# Designing a helical minibinder for FtsK

The starting design is an 81-residue minibinder that lays two helices and their connecting loop against the DNA translocase FtsK from Aquabacterium.

The target sequence, possibly just one domain: MTHQDPQCPPVKAPATAHTGALLQRATIVVLAHRKASISLIQRHLRIGYSTALRLMDAMAHDNIVSRDIKDDGFRTILLSDSDQCDMVLKLQAERNDDSRDPSSSS

The starting binder: SEIVARFQARLGDEAVQIATDEELDKIHALQVKFVRKVEREGTLAGLRAFKRWAREAGFSEEVLRLILRITDDFIEEARAQ

This is the structural model for those sequences.
């Protein structure tokens, strides 16, 4: 992004900004559904398998989900039930997005 | 070769277009079993097991046909190595 009053805009890295927003959205999806599922992320975010896998790995790096996989085939969500709800609400507020869905999570 | 990763990505990308959420969950669970089977017994054994599990899992005919086509493609690739 430009600083104060630059004479020409710099070349930006849209993928970095996209990845950050996608990571927030993927985290909301996983925590709101209580399911660390790659296909869930793919469908809700309309992205490919490899991108959803990278987002899941990023969540593991952030200690949102475990690196290891449970016997049922899914990673463990590393937050308590109340912390999951709190994080969803916090992340939704940070997006500062004109969502067409007016409801707040209850 | 990275057959396992390419199989999982192709399956994940194509299944999401036609499968229900319940069918996608079944595919995800089978993909995890598949990775564990590959680790113990090798890629070809894992792919053949995946094919058998898919036939037993109760997928719709359209989704099952997709799974079998993709799995057979990768079985052929694995045998050619």
């Amino acid at each position: 992004m430009t600083h104060q009053d630059p004479q020409c805009p710099p070349v930006k890295a849209p993928a970095t900004a996209h990845t950050g927003a996608l990571l927030q959205r993927a985290t909301i999806v996983v925590l709101a559904h209580r399911k660390a599922s790659i296909s869930l992320i793919q469908r809700h975010l309309r992205i490919g398998y490899s991108t959803a896998l990278r987002l899941m790995d990023a969540m593991a790096h952030d200690n949102i989900v475990s690196r290891d996989i449970k016997d049922d085939g899914f990673r463990t969500i590393l937050l308590s039930d109340s912390d999951q709800c709190d994080m969803v609400l916090k992340l939704q507020a940070e997006r500062n997005d004109d969502s067409r869905d007016p409801s707040s999570s209850s | 070769s990275e057959i396992v990763a390419r199989f999982q990505a192709r399956l994940g990308d194509e299944a999401v277009q036609i499968a229900t959420d319940e069918e996608l969950d079944k595919i995800h669970a089978l993909q995890v079993k598949f990775v564990r089977k590959v680790e113990r017994e090798g890629t070809l054994a894992g792919l053949r097991a995946f094919k058998r599990w898919a036939r037993e899992a109760g997928f719709s005919e359209e989704v099952l046909r997709l799974i079998l086509r993709i799995t057979d493609d990768f079985i052929e690739e694995a045998r050619a190595q």

On the binder's first helix, Q8 and D13 meet the target's Y49, G12 meets Q42, and V16 rests against R43. The target's R43 also reaches the binder's loop residue A19 and, on the second helix, D21. Further along that helix, L24 lies against the target's S39, D25 pairs with K35, H28 contacts I38 and F74, and V32 touches I69 and G73.

All structures and outcomes here are computed, and none has been measured. Each candidate makes one substitution in the reference, meaning the best design so far, and is compared with it.

## Around the target's S39, R43 and Y49

What does L24Q do in the binder's second helix? It is predicted to diminish binding. Glutamine keeps leucine's contact with the target's S39 and adds hydrogen bonds to S39 and R43. These may not repay the cost of taking a polar group out of water.

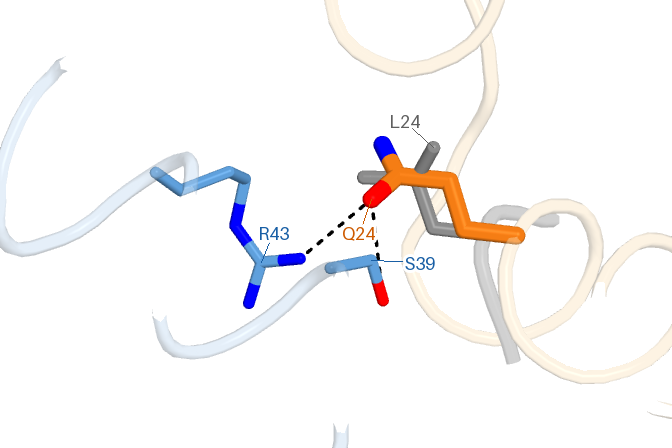
L24Q beside the target's S39 and R43, with the old side chain gray, the new one orange and target residues blue. The close-ups each come from a single predicted structure, whose polar contacts are dashed; the text follows the consensus of the predictions, so the two can differ.

How does A19V fare in the binder's loop? Predicted affinity is lower. The backbone hydrogen bond to the target's R43 survives, and the binder's D25 gains one to S37, so the contacts leave the decline unexplained.

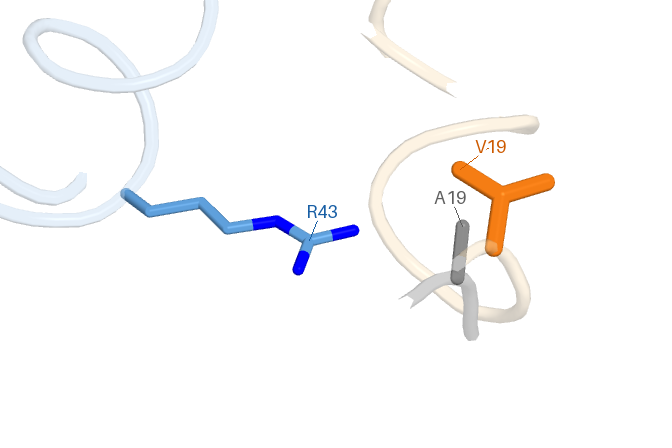
A19V with the target's R43.

Is there room for A9M in the first helix? The model finds this candidate less likely to bind. Methionine, like alanine, only grazes the target's Y49 and S50, while the binder's G12 loses its hydrogen bond to Q42 and H28 leaves F74. The long side chain may shift how the binder sits.

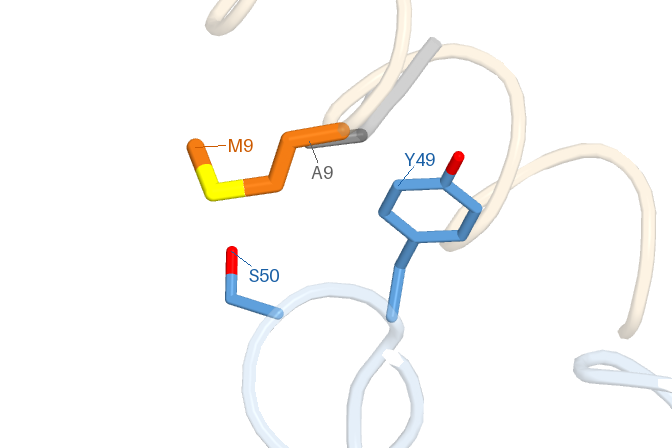
A9M near the target's Y49 and S50.

What about a charge in the second helix, with L24E? It is predicted to be severely damaging, and the model cannot place the binder reliably. Together with glutamine, this suggests that the spot against the target's S39 prefers a hydrophobic side chain.

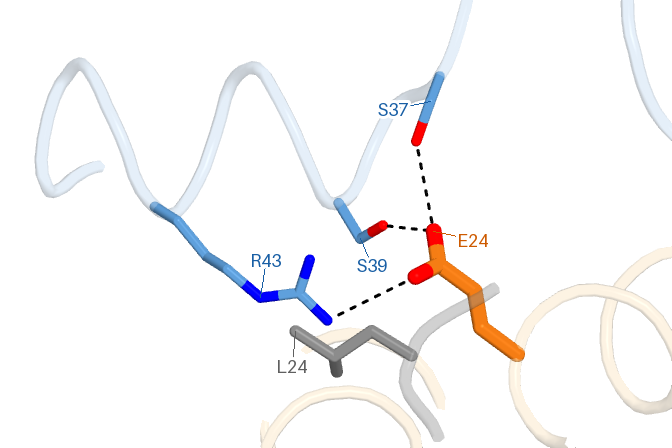
L24E with the target's S37, S39 and R43.

Can the loop take A19R? Binding is predicted to weaken. The backbone hydrogen bond to the target's R43 gives way to a glancing contact. Two neighbouring arginines could repel, but neutral valine also fared worse, so charge is unlikely to be the whole story.

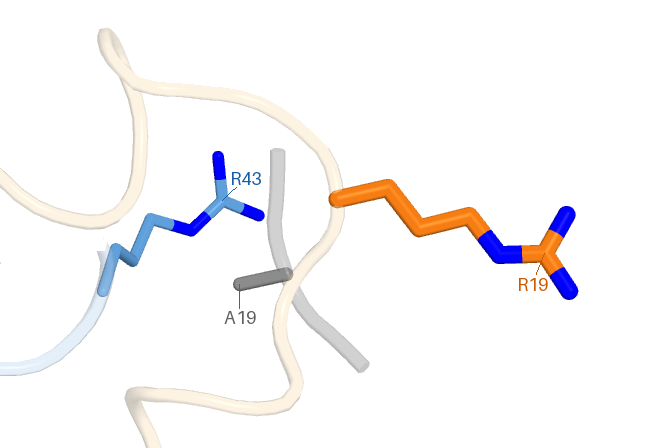
A19R beside the target's R43.

What happens with D13S in the first helix? Predicted affinity falls sharply, and no dependable binding arrangement emerges. Aspartate hydrogen-bonds to the backbone of the target's Y49, at the start of a helix. Such places often welcome a negative charge, which the shorter serine cannot supply.

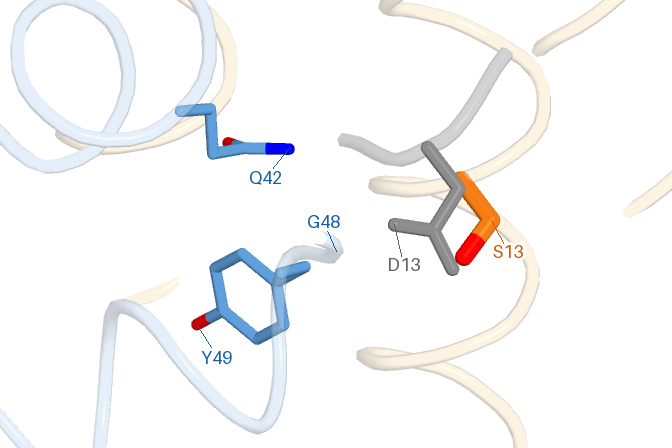
D13S with the target's Q42, G48 and Y49.

How does the second helix respond to H28V? By the model, this candidate is far less likely to bind, and its placement is uncertain. Histidine lies against the target's I38 and F74. Valine may be too short to fill that space, and its side chain cannot form hydrogen bonds.

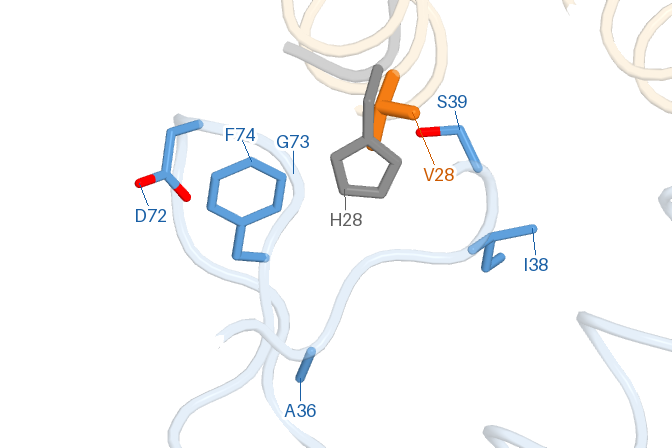
H28V among the target's A36, I38, S39, D72, G73 and F74.

Does A19Q suit the loop? It is predicted to diminish binding greatly. The backbone bond to the target's R43 holds, but the binder's H28 loses F74 and V32 loses G73. A bulkier loop residue may disturb the seating of the second helix.

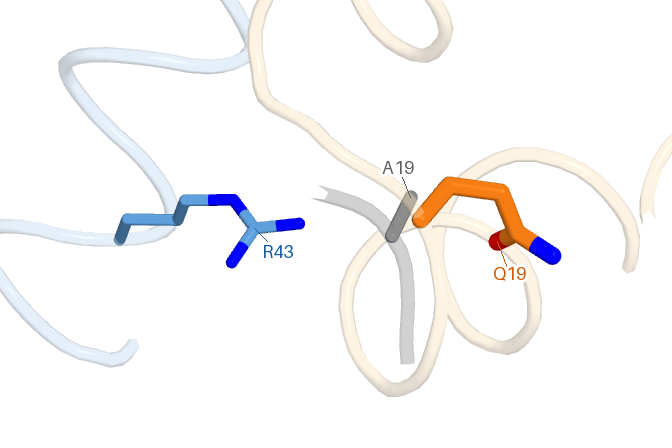
A19Q with the target's R43.

## The two ends of the interface

What does Q8L bring to the first helix? It is predicted to boost binding. Both residues lie against the target's Y49, but nonpolar leucine is plausibly the better partner for an aromatic ring. Elsewhere, the binder's H28 gains a hydrogen bond to the target's S39, and A29 meets D72. Q8L joins the reference.

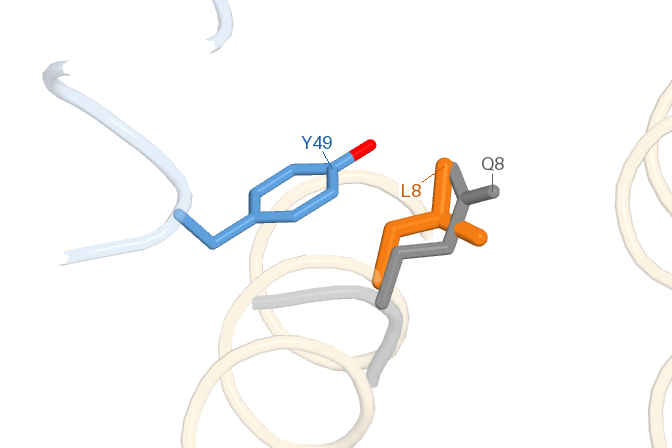
Q8L against the target's Y49.

And V32A, toward the far end of the second helix? Predicted affinity is higher. Valine presses against the target's G73, whereas alanine only brushes I69, K70, D71 and G73. A smaller side chain may let this target loop settle more comfortably, and alanine also favors helices. The reference now carries Q8L+V32A.

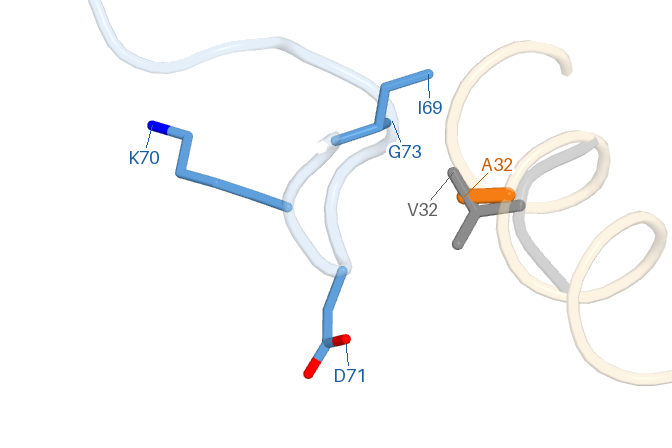
V32A facing the target's I69, K70, D71 and G73.

## The binder's loop and its flanking helices

How does A19E fare on this background? It is predicted to be very damaging. Despite its opposite charge, glutamate makes only faint contact with the target's R43, whose backbone hydrogen bond moves from binder position 19 to I18. Positive, negative and neutral replacements all fare worse, suggesting that alanine's small size is what matters.

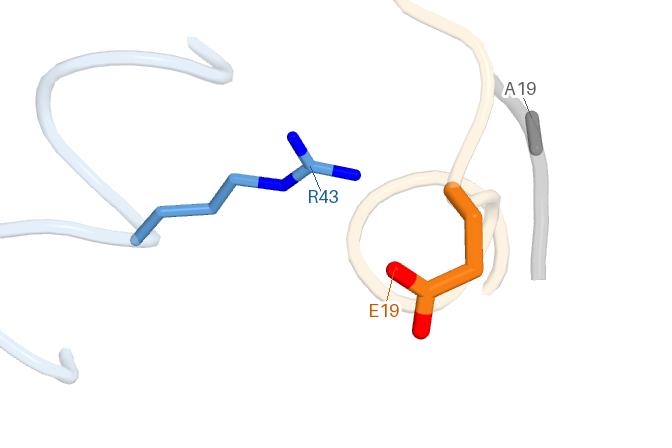
A19E and the target's R43, with the old binder laid onto the new pose.

What follows from D21N, at the start of the second helix? It is predicted to be tolerated, with little change. The salt bridge to the target's R43 becomes a hydrogen bond, so the charge seems dispensable. The reference keeps aspartate.

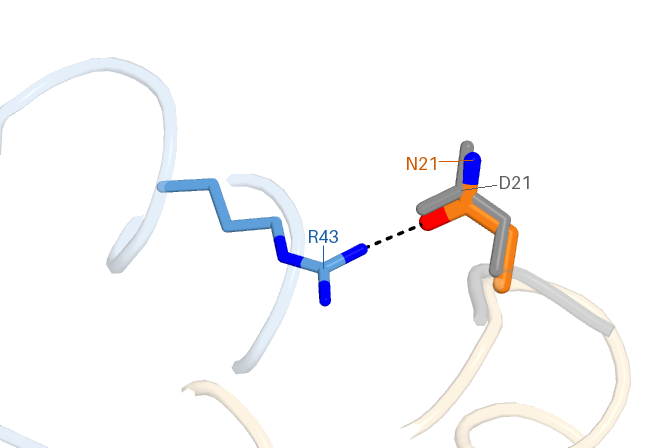
D21N beside the target's R43.

Can the first helix accept L8N? The candidate is less likely to bind, by the model. Asparagine still touches the target's Y49, but the binder's A29 loses a backbone hydrogen bond with D72. Leucine outdoes both amides, consistent with a preference for a nonpolar surface here.

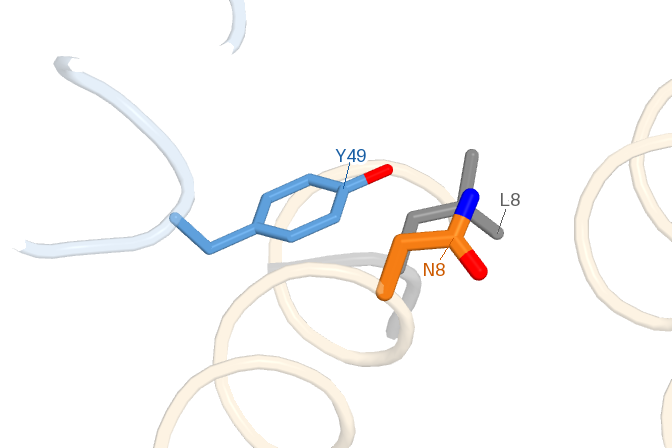
L8N against the target's Y49.

## Near the target's K35, S37 and F74

What is the effect of D25S in the second helix? Predicted affinity drops. Aspartate forms a salt bridge with the target's K35 and leans on F74, while serine only skims K35, D72 and F74. The binder's A29 also loses its backbone bond to D72. Both charge and reach probably count.

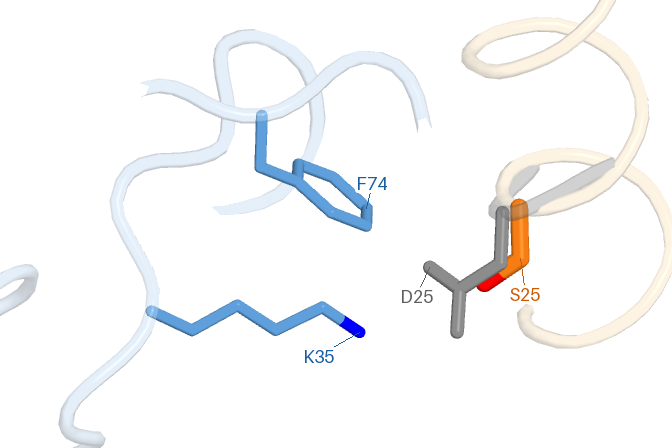
D25S with the target's K35 and F74.

What about H28E, one turn along? It is predicted to be advantageous. Glutamate retains histidine's hydrogen bonds to the target's S37 and S39 and its contacts with I38 and F74, and adds bonds to the backbone of I38 and S39. These residues begin a helix, where exposed backbone NH groups suit a carboxylate. That gain apparently outweighs the backbone bonds lost from the binder's V16 and A19 to R43, and from A29 to D72. The reference becomes Q8L+V32A+H28E.

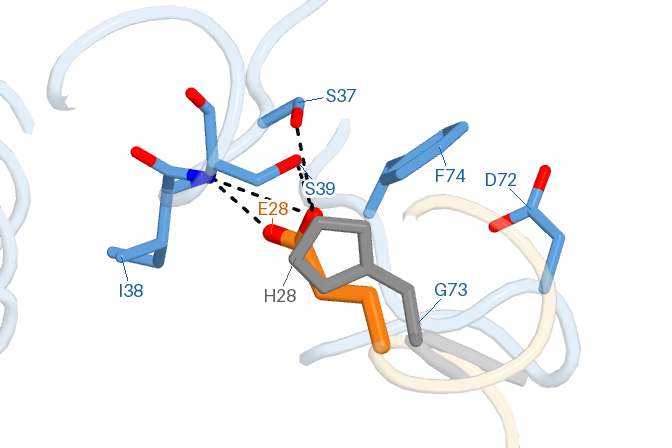
H28E among the target's S37, I38, S39, D72, G73 and F74.

## Beside the target's R43 and Y49

How does nonpolar D21M compare in the second helix? Predicted binding is essentially unchanged, so the reference stands. Methionine trades the salt bridge for contact with the target's L40 and R43, and the binder's A19 regains its backbone bond to R43. These changes may balance.

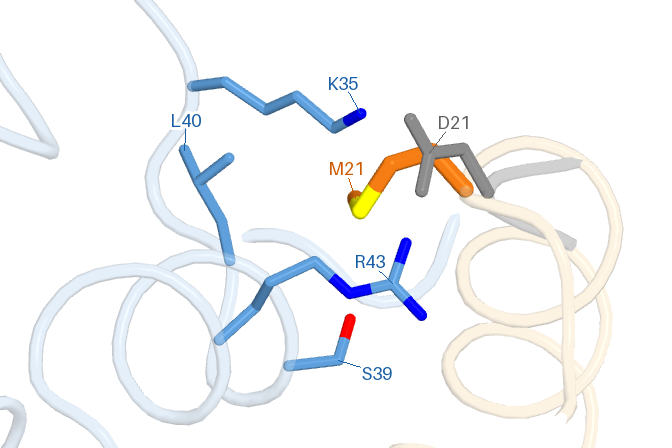
D21M with the target's K35, S39, L40 and R43.

And the smaller D21T? The model finds it about as likely to bind, and it is not carried forward. Like asparagine, threonine offers the target's R43 a hydrogen bond in place of the salt bridge.

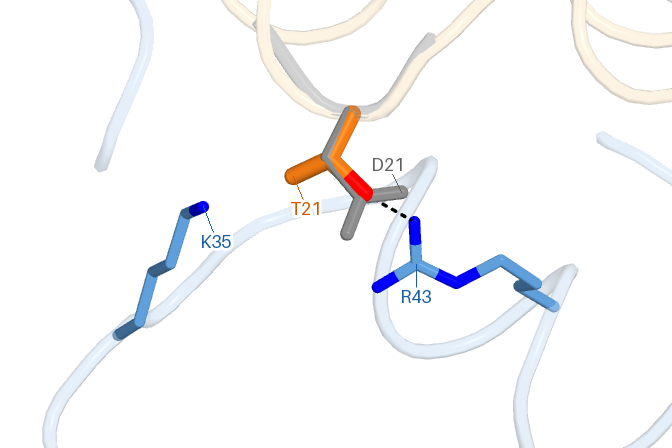
D21T near the target's K35 and R43.

What does the extra length of D21E do? It is predicted to be neutral, and aspartate stays. The salt bridge switches from the target's R43 to K35. With such varied side chains faring alike, no particular interaction at position 21 seems essential.

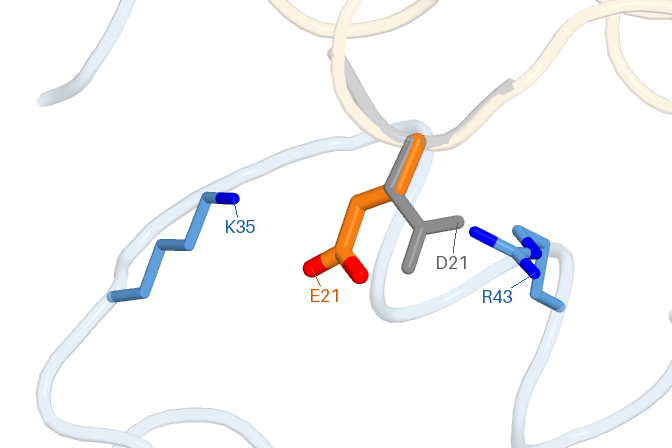
D21E with the target's K35 and R43.

How does A9V fare in the first helix? Predicted affinity holds steady, and the reference keeps alanine. Both residues touch the target's Y49 in this background. The binder's D21 gains contact with R43, while V16 loses it and D13 loses a hydrogen bond to Q42. Compact valine may fit where methionine did not, though the two were tried on different references.

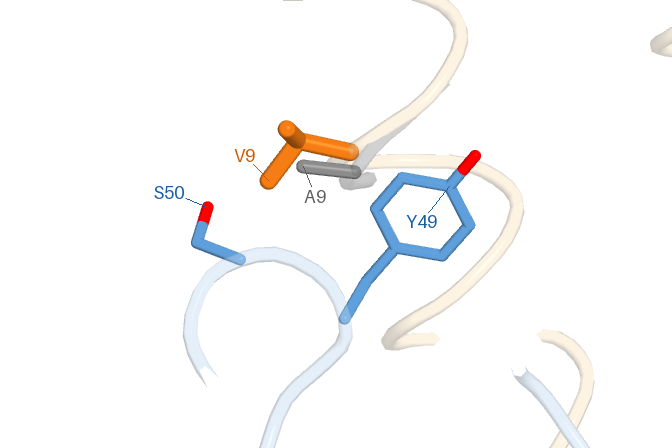
A9V beside the target's Y49 and S50.

## What this FtsK surface wants

The best design overall is Q8L+V32A+H28E. It has a confidently modelled interface and is predicted to bind far better than the starting design.

Its sequence: SEIVARFLARLGDEAVQIATDEELDKIEALQAKFVRKVEREGTLAGLRAFKRWAREAGFSEEVLRLILRITDDFIEEARAQ

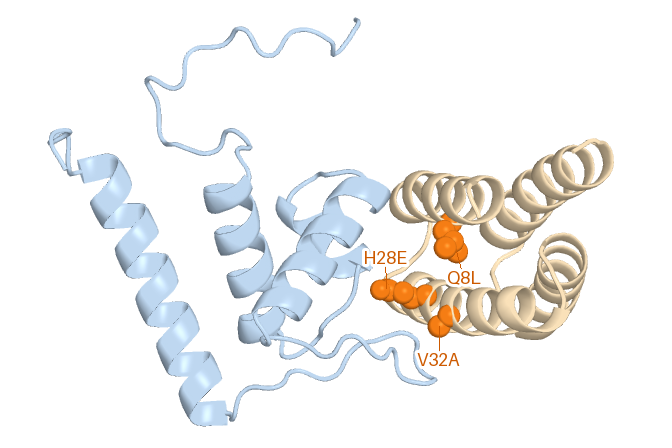
The final complex, with the target pale blue, the binder pale orange and side chains that differ from the start as orange spheres.

The predictions favor acidic side chains at three binder positions. D13 and E28 each meet the backbone at the start of a target helix, at Y49 and at I38 and S39 respectively, while D25 pairs with the target's K35. They also favor leucine at binder positions 8 and 24, against the target's Y49 and against S39 and R43. The binder's G12 and V16 add contacts around Q42 and R43, and its R36 forms a salt bridge with the target's D71, though none of these three was varied.

Small residues are preferred elsewhere on the binder: alanine at 19 and 32, and alanine or valine at 9. Position 21 accepts acidic, polar and nonpolar side chains. The predictions argue against enlarging A19, putting a long side chain at 9, making 8 or 24 polar, shortening D13 or D25 to serine, and placing valine at 28.